The target was quinol oxidase.

Target sequence: MISSVTGAEGTTPYTAVKNAKGVQEIVMTAKSYSFSPDRVIVQVGVAVELKIKKSGWTPHTFIIDDPASGLDIKEKLRASKYTVIKFTPEQKGEFAFYCGKKLPFGKSHREKGMHGILEVR

Starting minibinder sequence: DLRRYLRLIRKYARNPRGSDRVVAEFRRRAREHPGEDFAAEFVESYDAFRRRNPRLTARQARRFLRAIERYARDA

Predicted starting complex, target first:
């Protein structure tokens, strides 16, 4: 059993909880320059509903494009409401998610720390 | 407010001297308002851009501005 003091916050891994319909629910905050939680644990073959709240003025995205994941997610995050991303992971493993935003000539948001791990068990 | 920053950039960043004035304003904003992530991010971006383009042309300044505008449209 993995349990954290804050559950869905900071660097503590968050294990998704299934709702009454069997959907794995995750709530996440995106800000400069982090996702919280930045490690999320889900079961393979079970639908996931990921809700992301962007805070602040800076544009952000949520991307999973590792071919090993079998996922191809690229979503712009909304400024004033949750961005809802629905998917069903079909491959076990650890797959990076990240923000792909970058001002020209600067460090990308990923390079500034805006990334995490989707752990599929 | 990103639109306010974009208006400032458009007003002054048509040539190298104007572009330098804009970054000075953003440096001041970053110092005075450390929670305004865009000001600090812009300064970082601009400083890197200028290291690669120490003799800035108007064309280079306009290209940089357009890239900033594209970034800001996703805010």
């Amino acid at each position: 059993m993995i349990s954290s003091v804050t559950g869905a916050e900071g660097t503590t891994p968050y294990t998704a909880v299934k709702n009454a319909k069997g959907v794995q629910e995750i709530v996440m905050t995106a800000k400069s320059y982090s996702f919280s939680p930045d490690r999320v644990i889900v079961q393979v073959g079970v639908a996931v509903e990921l809700k992301i709240k962007k805070s602040g003025w800076t544009p952000h995205t949520f991307i999973i494009d590792d071919p090993a994941s079998g996922l191809d997610i690229k979503e712009k995050l909304r400024a004033s409401k949750y961005t809802v991303i629905k998917f069903t992971p079909e491959q076990k493993g650890e797959f990076a998610f990240y923000c792909g935003k970058k001002l020209p000539f600067g460090k990308s948001h990923r390079e500034k720390g805006m990334h995490g791990i989707l752990e599929v068990r | 407010d990103l639109r306010r920053y974009l208006r400032l950039i458009r007003k002054y960043a048509r040539n190298p001297r104007g572009s330098d004035r804009v970054v000075a304003e953003f440096r001041r904003r970053a110092r005075e308002h450390p929670g305004e992530d865009f000001a600090a991010e812009f300064v970082e971006s601009y400083d890197a851009f200028r290291r690669r383009n120490p003799r800035l042309t108007a064309r280079q300044a306009r290209r940089f501005l357009r890239a900033i505008e594209r970034y800001a449209r996703d805010a």

All structures and outcomes were predicted by computation, and none was measured.

The mutation D1Y replaced the binder's N-terminal Asp1, which only grazed target Trp57. With D1Y, the binder ranked below the baseline, here the starting design, in predicted binding. Tyr1 lay against Trp57, so the contacts did not explain the decline. Asp1 was kept.

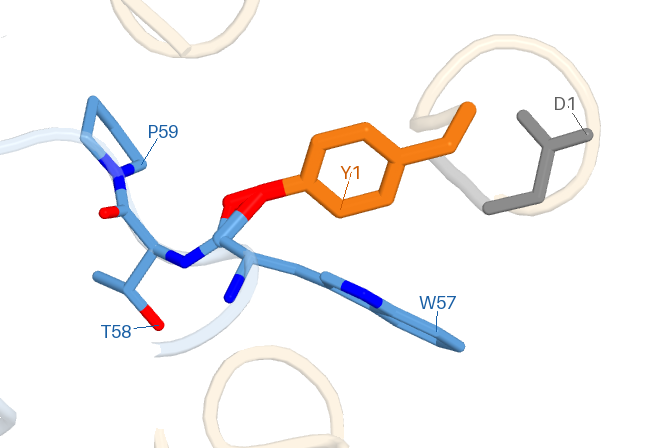
D1Y near target Trp57, Thr58 and Pro59 (blue), with the old side chain in gray, the new one in orange and the old binder superposed on the new pose. In every panel, a dashed line is a polar contact in that particular model; the text goes by what most predictions agree on, which may be fewer bonds.

A48N put an amide in place of Ala48, a helix 3 residue resting on target Phe105. Once it was introduced, the modelled interaction persisted essentially unaltered. Asn48 kept that contact and hydrogen-bonded to the Phe105 backbone, perhaps only repaying the cost of removing water from the amide. The mutation was not adopted.

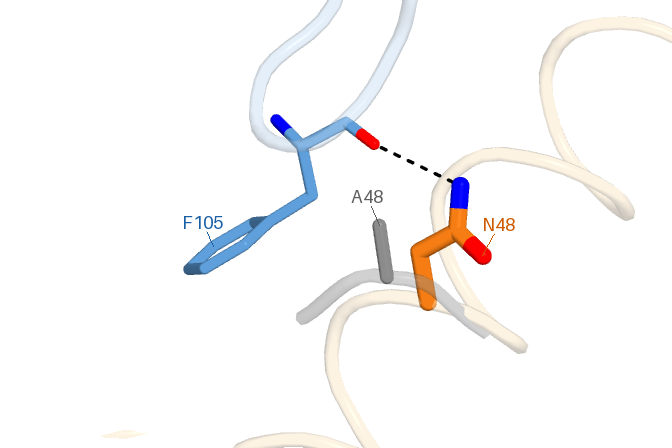
A48N beside target Phe105.

F49R exchanged the neighbouring Phe49, also in contact with target Phe105, for arginine. The binder's grip was predicted to hold. Arg49 still met Phe105, suggesting that its aliphatic stem could stand in for the ring. Elsewhere, binder Asp37 gained hydrogen bonds while Tyr71 and Asp74 lost some packing. The baseline was unchanged.

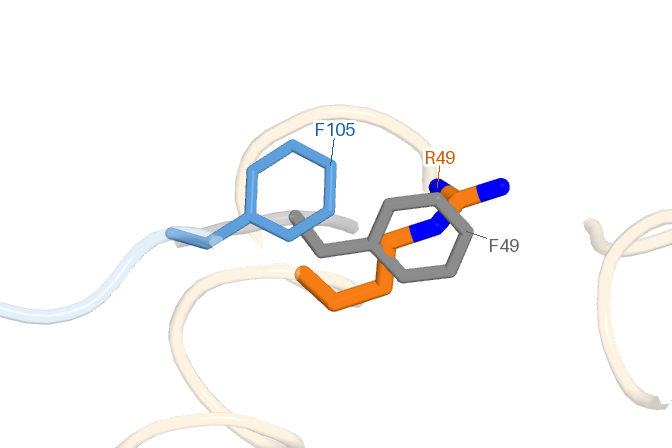
F49R beside target Phe105.

A75P altered the C-terminal Ala75, which leaned on target Pro59. This mutant was computed to bind worse and was set aside. Pro75 instead contacted target Thr61 and Lys76, and although new backbone hydrogen bonds appeared, binder Asp74 lost its salt bridge to target Lys101. The rigid proline may have displaced the binder's tail.

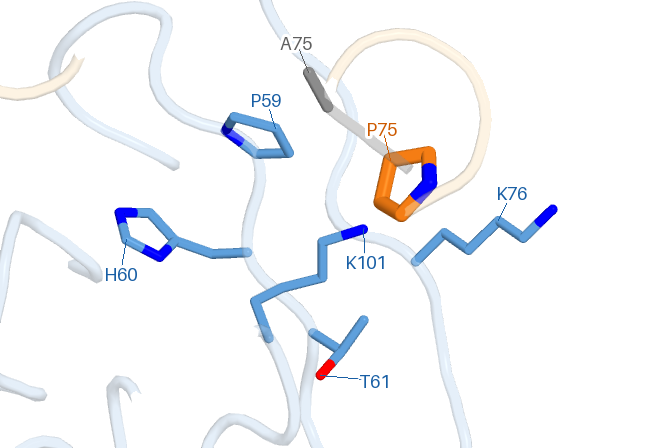
A75P near target Pro59, Thr61, Lys76 and Lys101, with the old binder superposed on the new pose.

S45D added a charge in helix 3, where Ser45 touched target Leu103 and hydrogen-bonded to the Pro104 backbone. The prediction flagged little change in affinity, and serine stayed. Asp45 bonded instead to the backbone of target Phe105 and Gly106, plausibly trading one anchor on this loop for another.

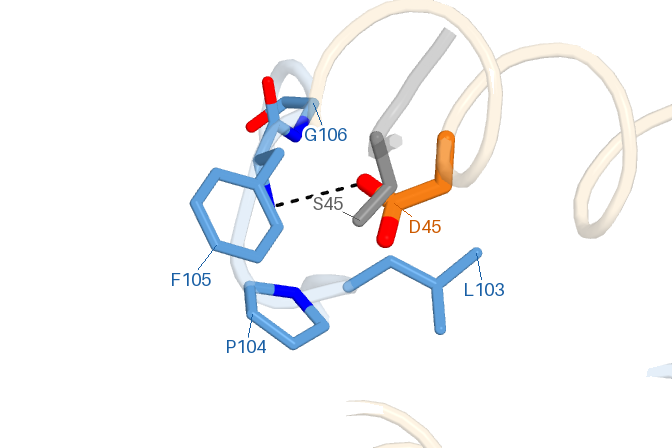
S45D against target Leu103, Pro104, Phe105 and Gly106.

E41S shortened Glu41 of helix 3, which hydrogen-bonded to target Tyr33 and His109 and lay against Tyr33 and Leu103. In this mutant, the predicted interaction was strengthened. Ser41 bonded to target Tyr33 and Thr58, and binder Asp37 gained hydrogen bonds to the backbone of target Trp57 and Thr58, although some packing against Leu103 and Pro104 was lost. The smaller side chain probably let the helix settle against the Trp57 loop. E41S became the baseline.

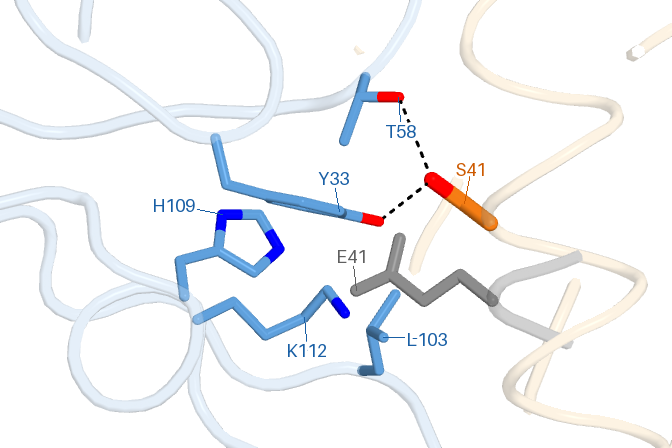
E41S among target Tyr33, Thr58, Leu103 and His109.

On that background, S45L substituted leucine for Ser45, which now touched target Pro104 and still bonded to its backbone. With S45L, predicted binding ranked far below the baseline. Leu45 reached target Leu103 but made no hydrogen bond, and binder Ser41 lost its bond to target Thr58. Hydrophobic contact apparently could not replace the polar anchor, and the mutant was discarded.

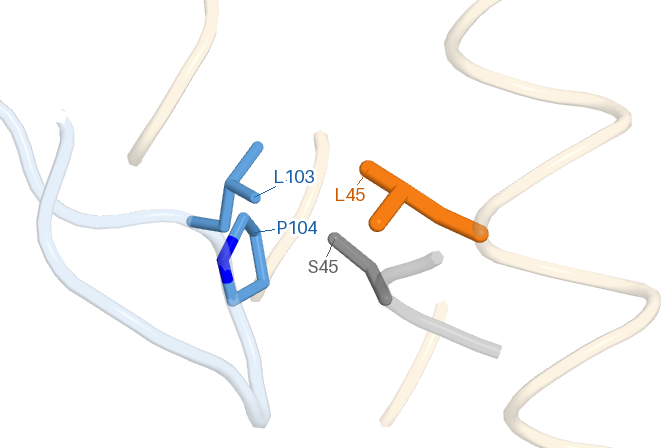
S45L beside target Leu103 and Pro104.

E44D removed a methylene from Glu44 in helix 3, which lay along target Leu103 and Lys112 and formed a salt bridge with the latter. Once it was introduced, the computed interaction weakened. Asp44 preserved the salt bridge but not the packing, implying that glutamate's length mattered beyond its charge. Glu44 was retained.

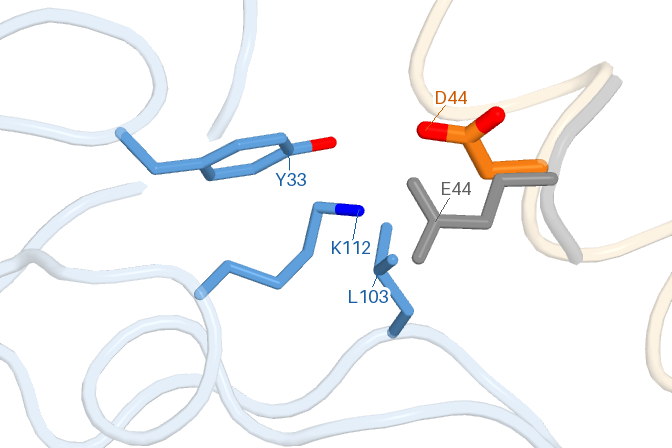
E44D near target Tyr33, Leu103 and Lys112.

S45G deleted the Ser45 side chain, the hydrogen-bonding partner of the target's Pro104 backbone. The binder's hold was expected to loosen sharply. Gly45 scarcely reached Pro104; the missing hydroxyl was a likely cause, possibly compounded by glycine's low helix propensity. The baseline stood.

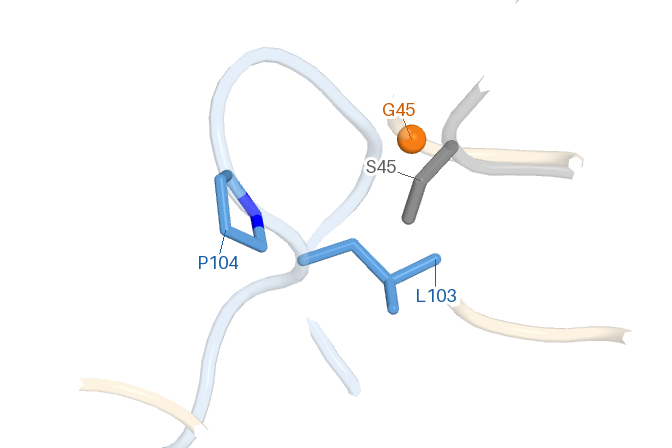
S45G beside target Leu103 and Pro104.

K11R changed Lys11 in helix 1, which had no persistent contact with the target. The mutant was predicted to bind about equally well and was not carried forward. Arg11 likewise found no lasting partner, as might be expected of a conservative exchange outside the interface.

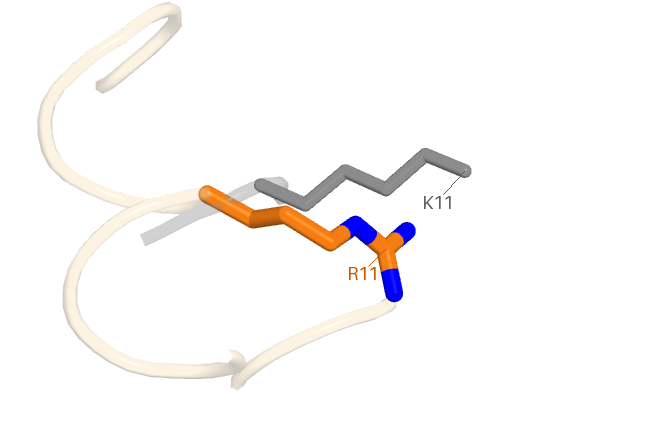
K11R, with no target residue near enough to be drawn.

S45D was then made alongside E41S, again replacing the serine bonded to the target's Pro104 backbone. The calculation flagged it as roughly neutral for affinity. Asp45 contacted target Leu103, Pro104 and Phe105 and bonded to the Phe105 and Gly106 backbone, while binder Ser41 lost its bond to target Thr58. A short carboxylate, able to accept bonds from backbone amides, seemed an adequate substitute. Ser45 remained.

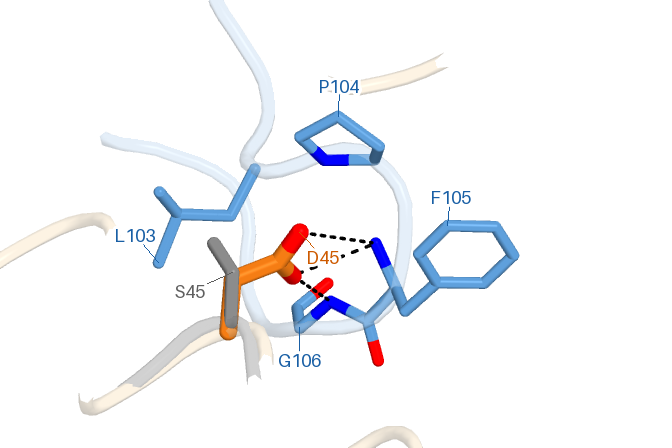
S45D with target Leu103, Pro104, Phe105 and Gly106.

I68L moved the side-chain branch of Ile68, a helix 4 residue that only brushed target Pro104. In this mutant, the modelled interaction was preserved. Leu68 made equally marginal contact, presumably because the isomer offered little extra reach, and it was not adopted.

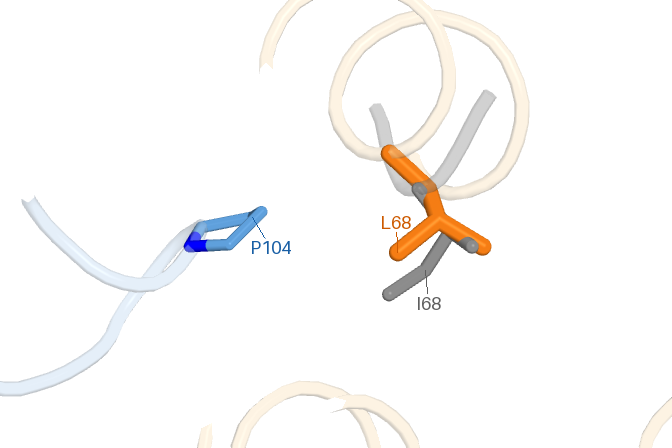
I68L beside target Pro104.

S45R placed a long cationic side chain where Ser45 bonded to the target's Pro104 backbone. With S45R, the binder ranked far below the baseline in predicted binding. No reliable bound arrangement emerged, so the contacts offered no explanation, though arginine may simply have been too large. The mutation was dropped.

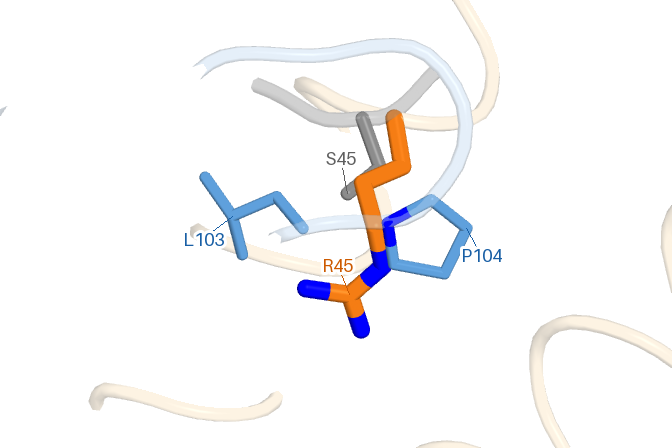
S45R near target Leu103 and Pro104.

I68M gave an unbranched side chain to position 68, where isoleucine had skimmed target Pro104. Once it was introduced, the predicted interaction strengthened. Met68 settled onto Pro104, and further contacts formed from binder Phe38 and Ala75 to target Thr58 and from binder Asp74 to target Pro59. Longer and more flexible, methionine probably closed a gap that neither isoleucine nor leucine could. E41S/I68M became the baseline.

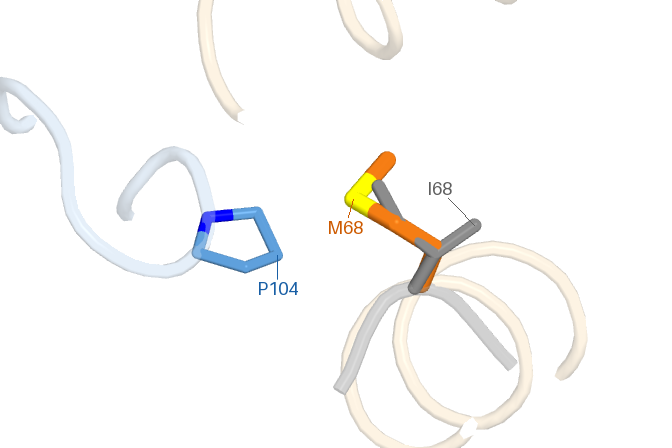
I68M beside target Pro104.

S45Y introduced an aromatic ring at Ser45, which still touched target Pro104 and bonded to its backbone. The binder's hold was predicted to loosen greatly. Tyr45 contacted target Leu103, Phe105 and Gly106 and bonded farther along, to the Lys107 backbone, but binder Phe38, Glu44 and Arg63 lost their respective contacts with target Thr58, Leu103 and Phe105. The ring's bulk likely disturbed the surrounding fit, and serine was kept.

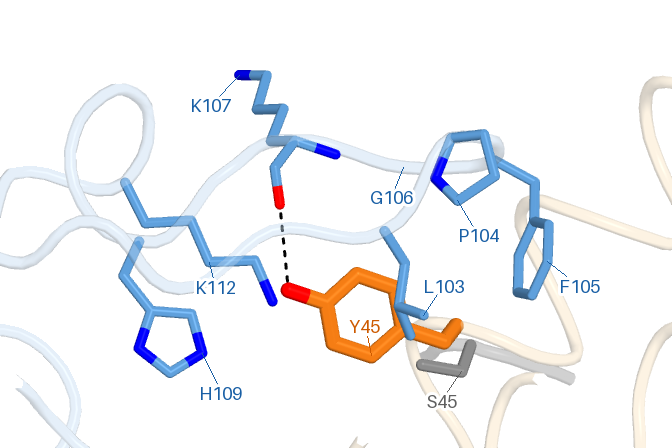
S45Y against the target loop from Leu103 to Lys107.

F38A truncated Phe38 of helix 3, which rested on target Trp57 and Thr58. This mutant was computed to bind worse and was not retained. Ala38 touched Trp57 alone, suggesting that the larger side chain was needed to cover Thr58 as well.

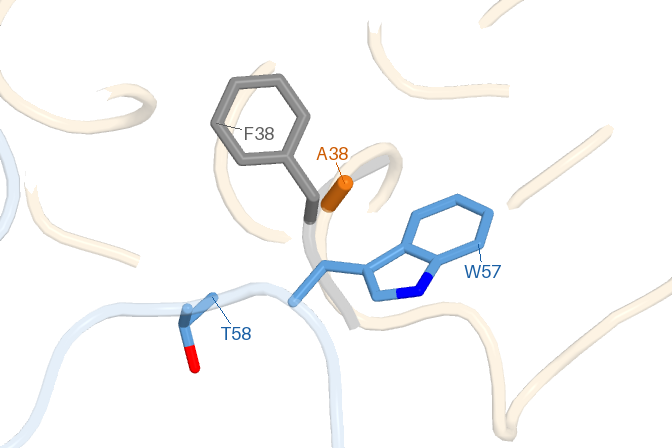
F38A beside target Trp57 and Thr58.

The best design overall was E41S/I68M, which ranked far above the starting binder in predicted binding and had a confidently modelled interface.

Final sequence: DLRRYLRLIRKYARNPRGSDRVVAEFRRRAREHPGEDFAASFVESYDAFRRRNPRLTARQARRFLRAMERYARDA

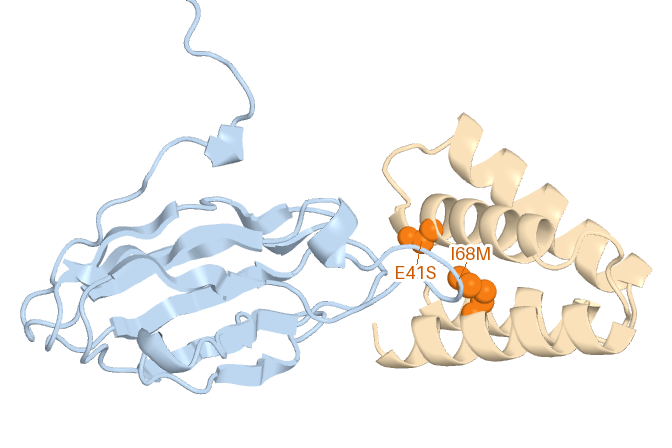
The final complex, with the target in pale blue, the binder in pale orange and the E41S/I68M side chains as orange spheres.

The predictions favored a binder whose helices 3 and 4 engaged two target loops. At the Trp57–Pro59 loop, binder Asp37 supplied hydrogen bonds and Phe38 a large hydrophobic surface, with a small hydroxyl at position 41 bonding to nearby target Tyr33. At the Leu103–Gly106 loop, binder position 45 needed a short polar side chain, serine or aspartate, that bonded to the backbone. Methionine at position 68 reached target Pro104, and glutamate at 44 combined contact with target Leu103 and a salt bridge to Lys112. Binder Phe49, Arg63, Phe64 and Ala67 surrounded target Phe105. Binder Tyr71 spanned both loops and Asp74 paired with target Lys101, although neither was mutated.

The predictions disfavored bulky residues or glycine at binder position 45 most strongly, followed by shortening at 38 or 44, proline at 75 and tyrosine at 1. An added contact or hydrogen bond did not by itself improve predicted binding; what appeared to count was a side chain sized to its site.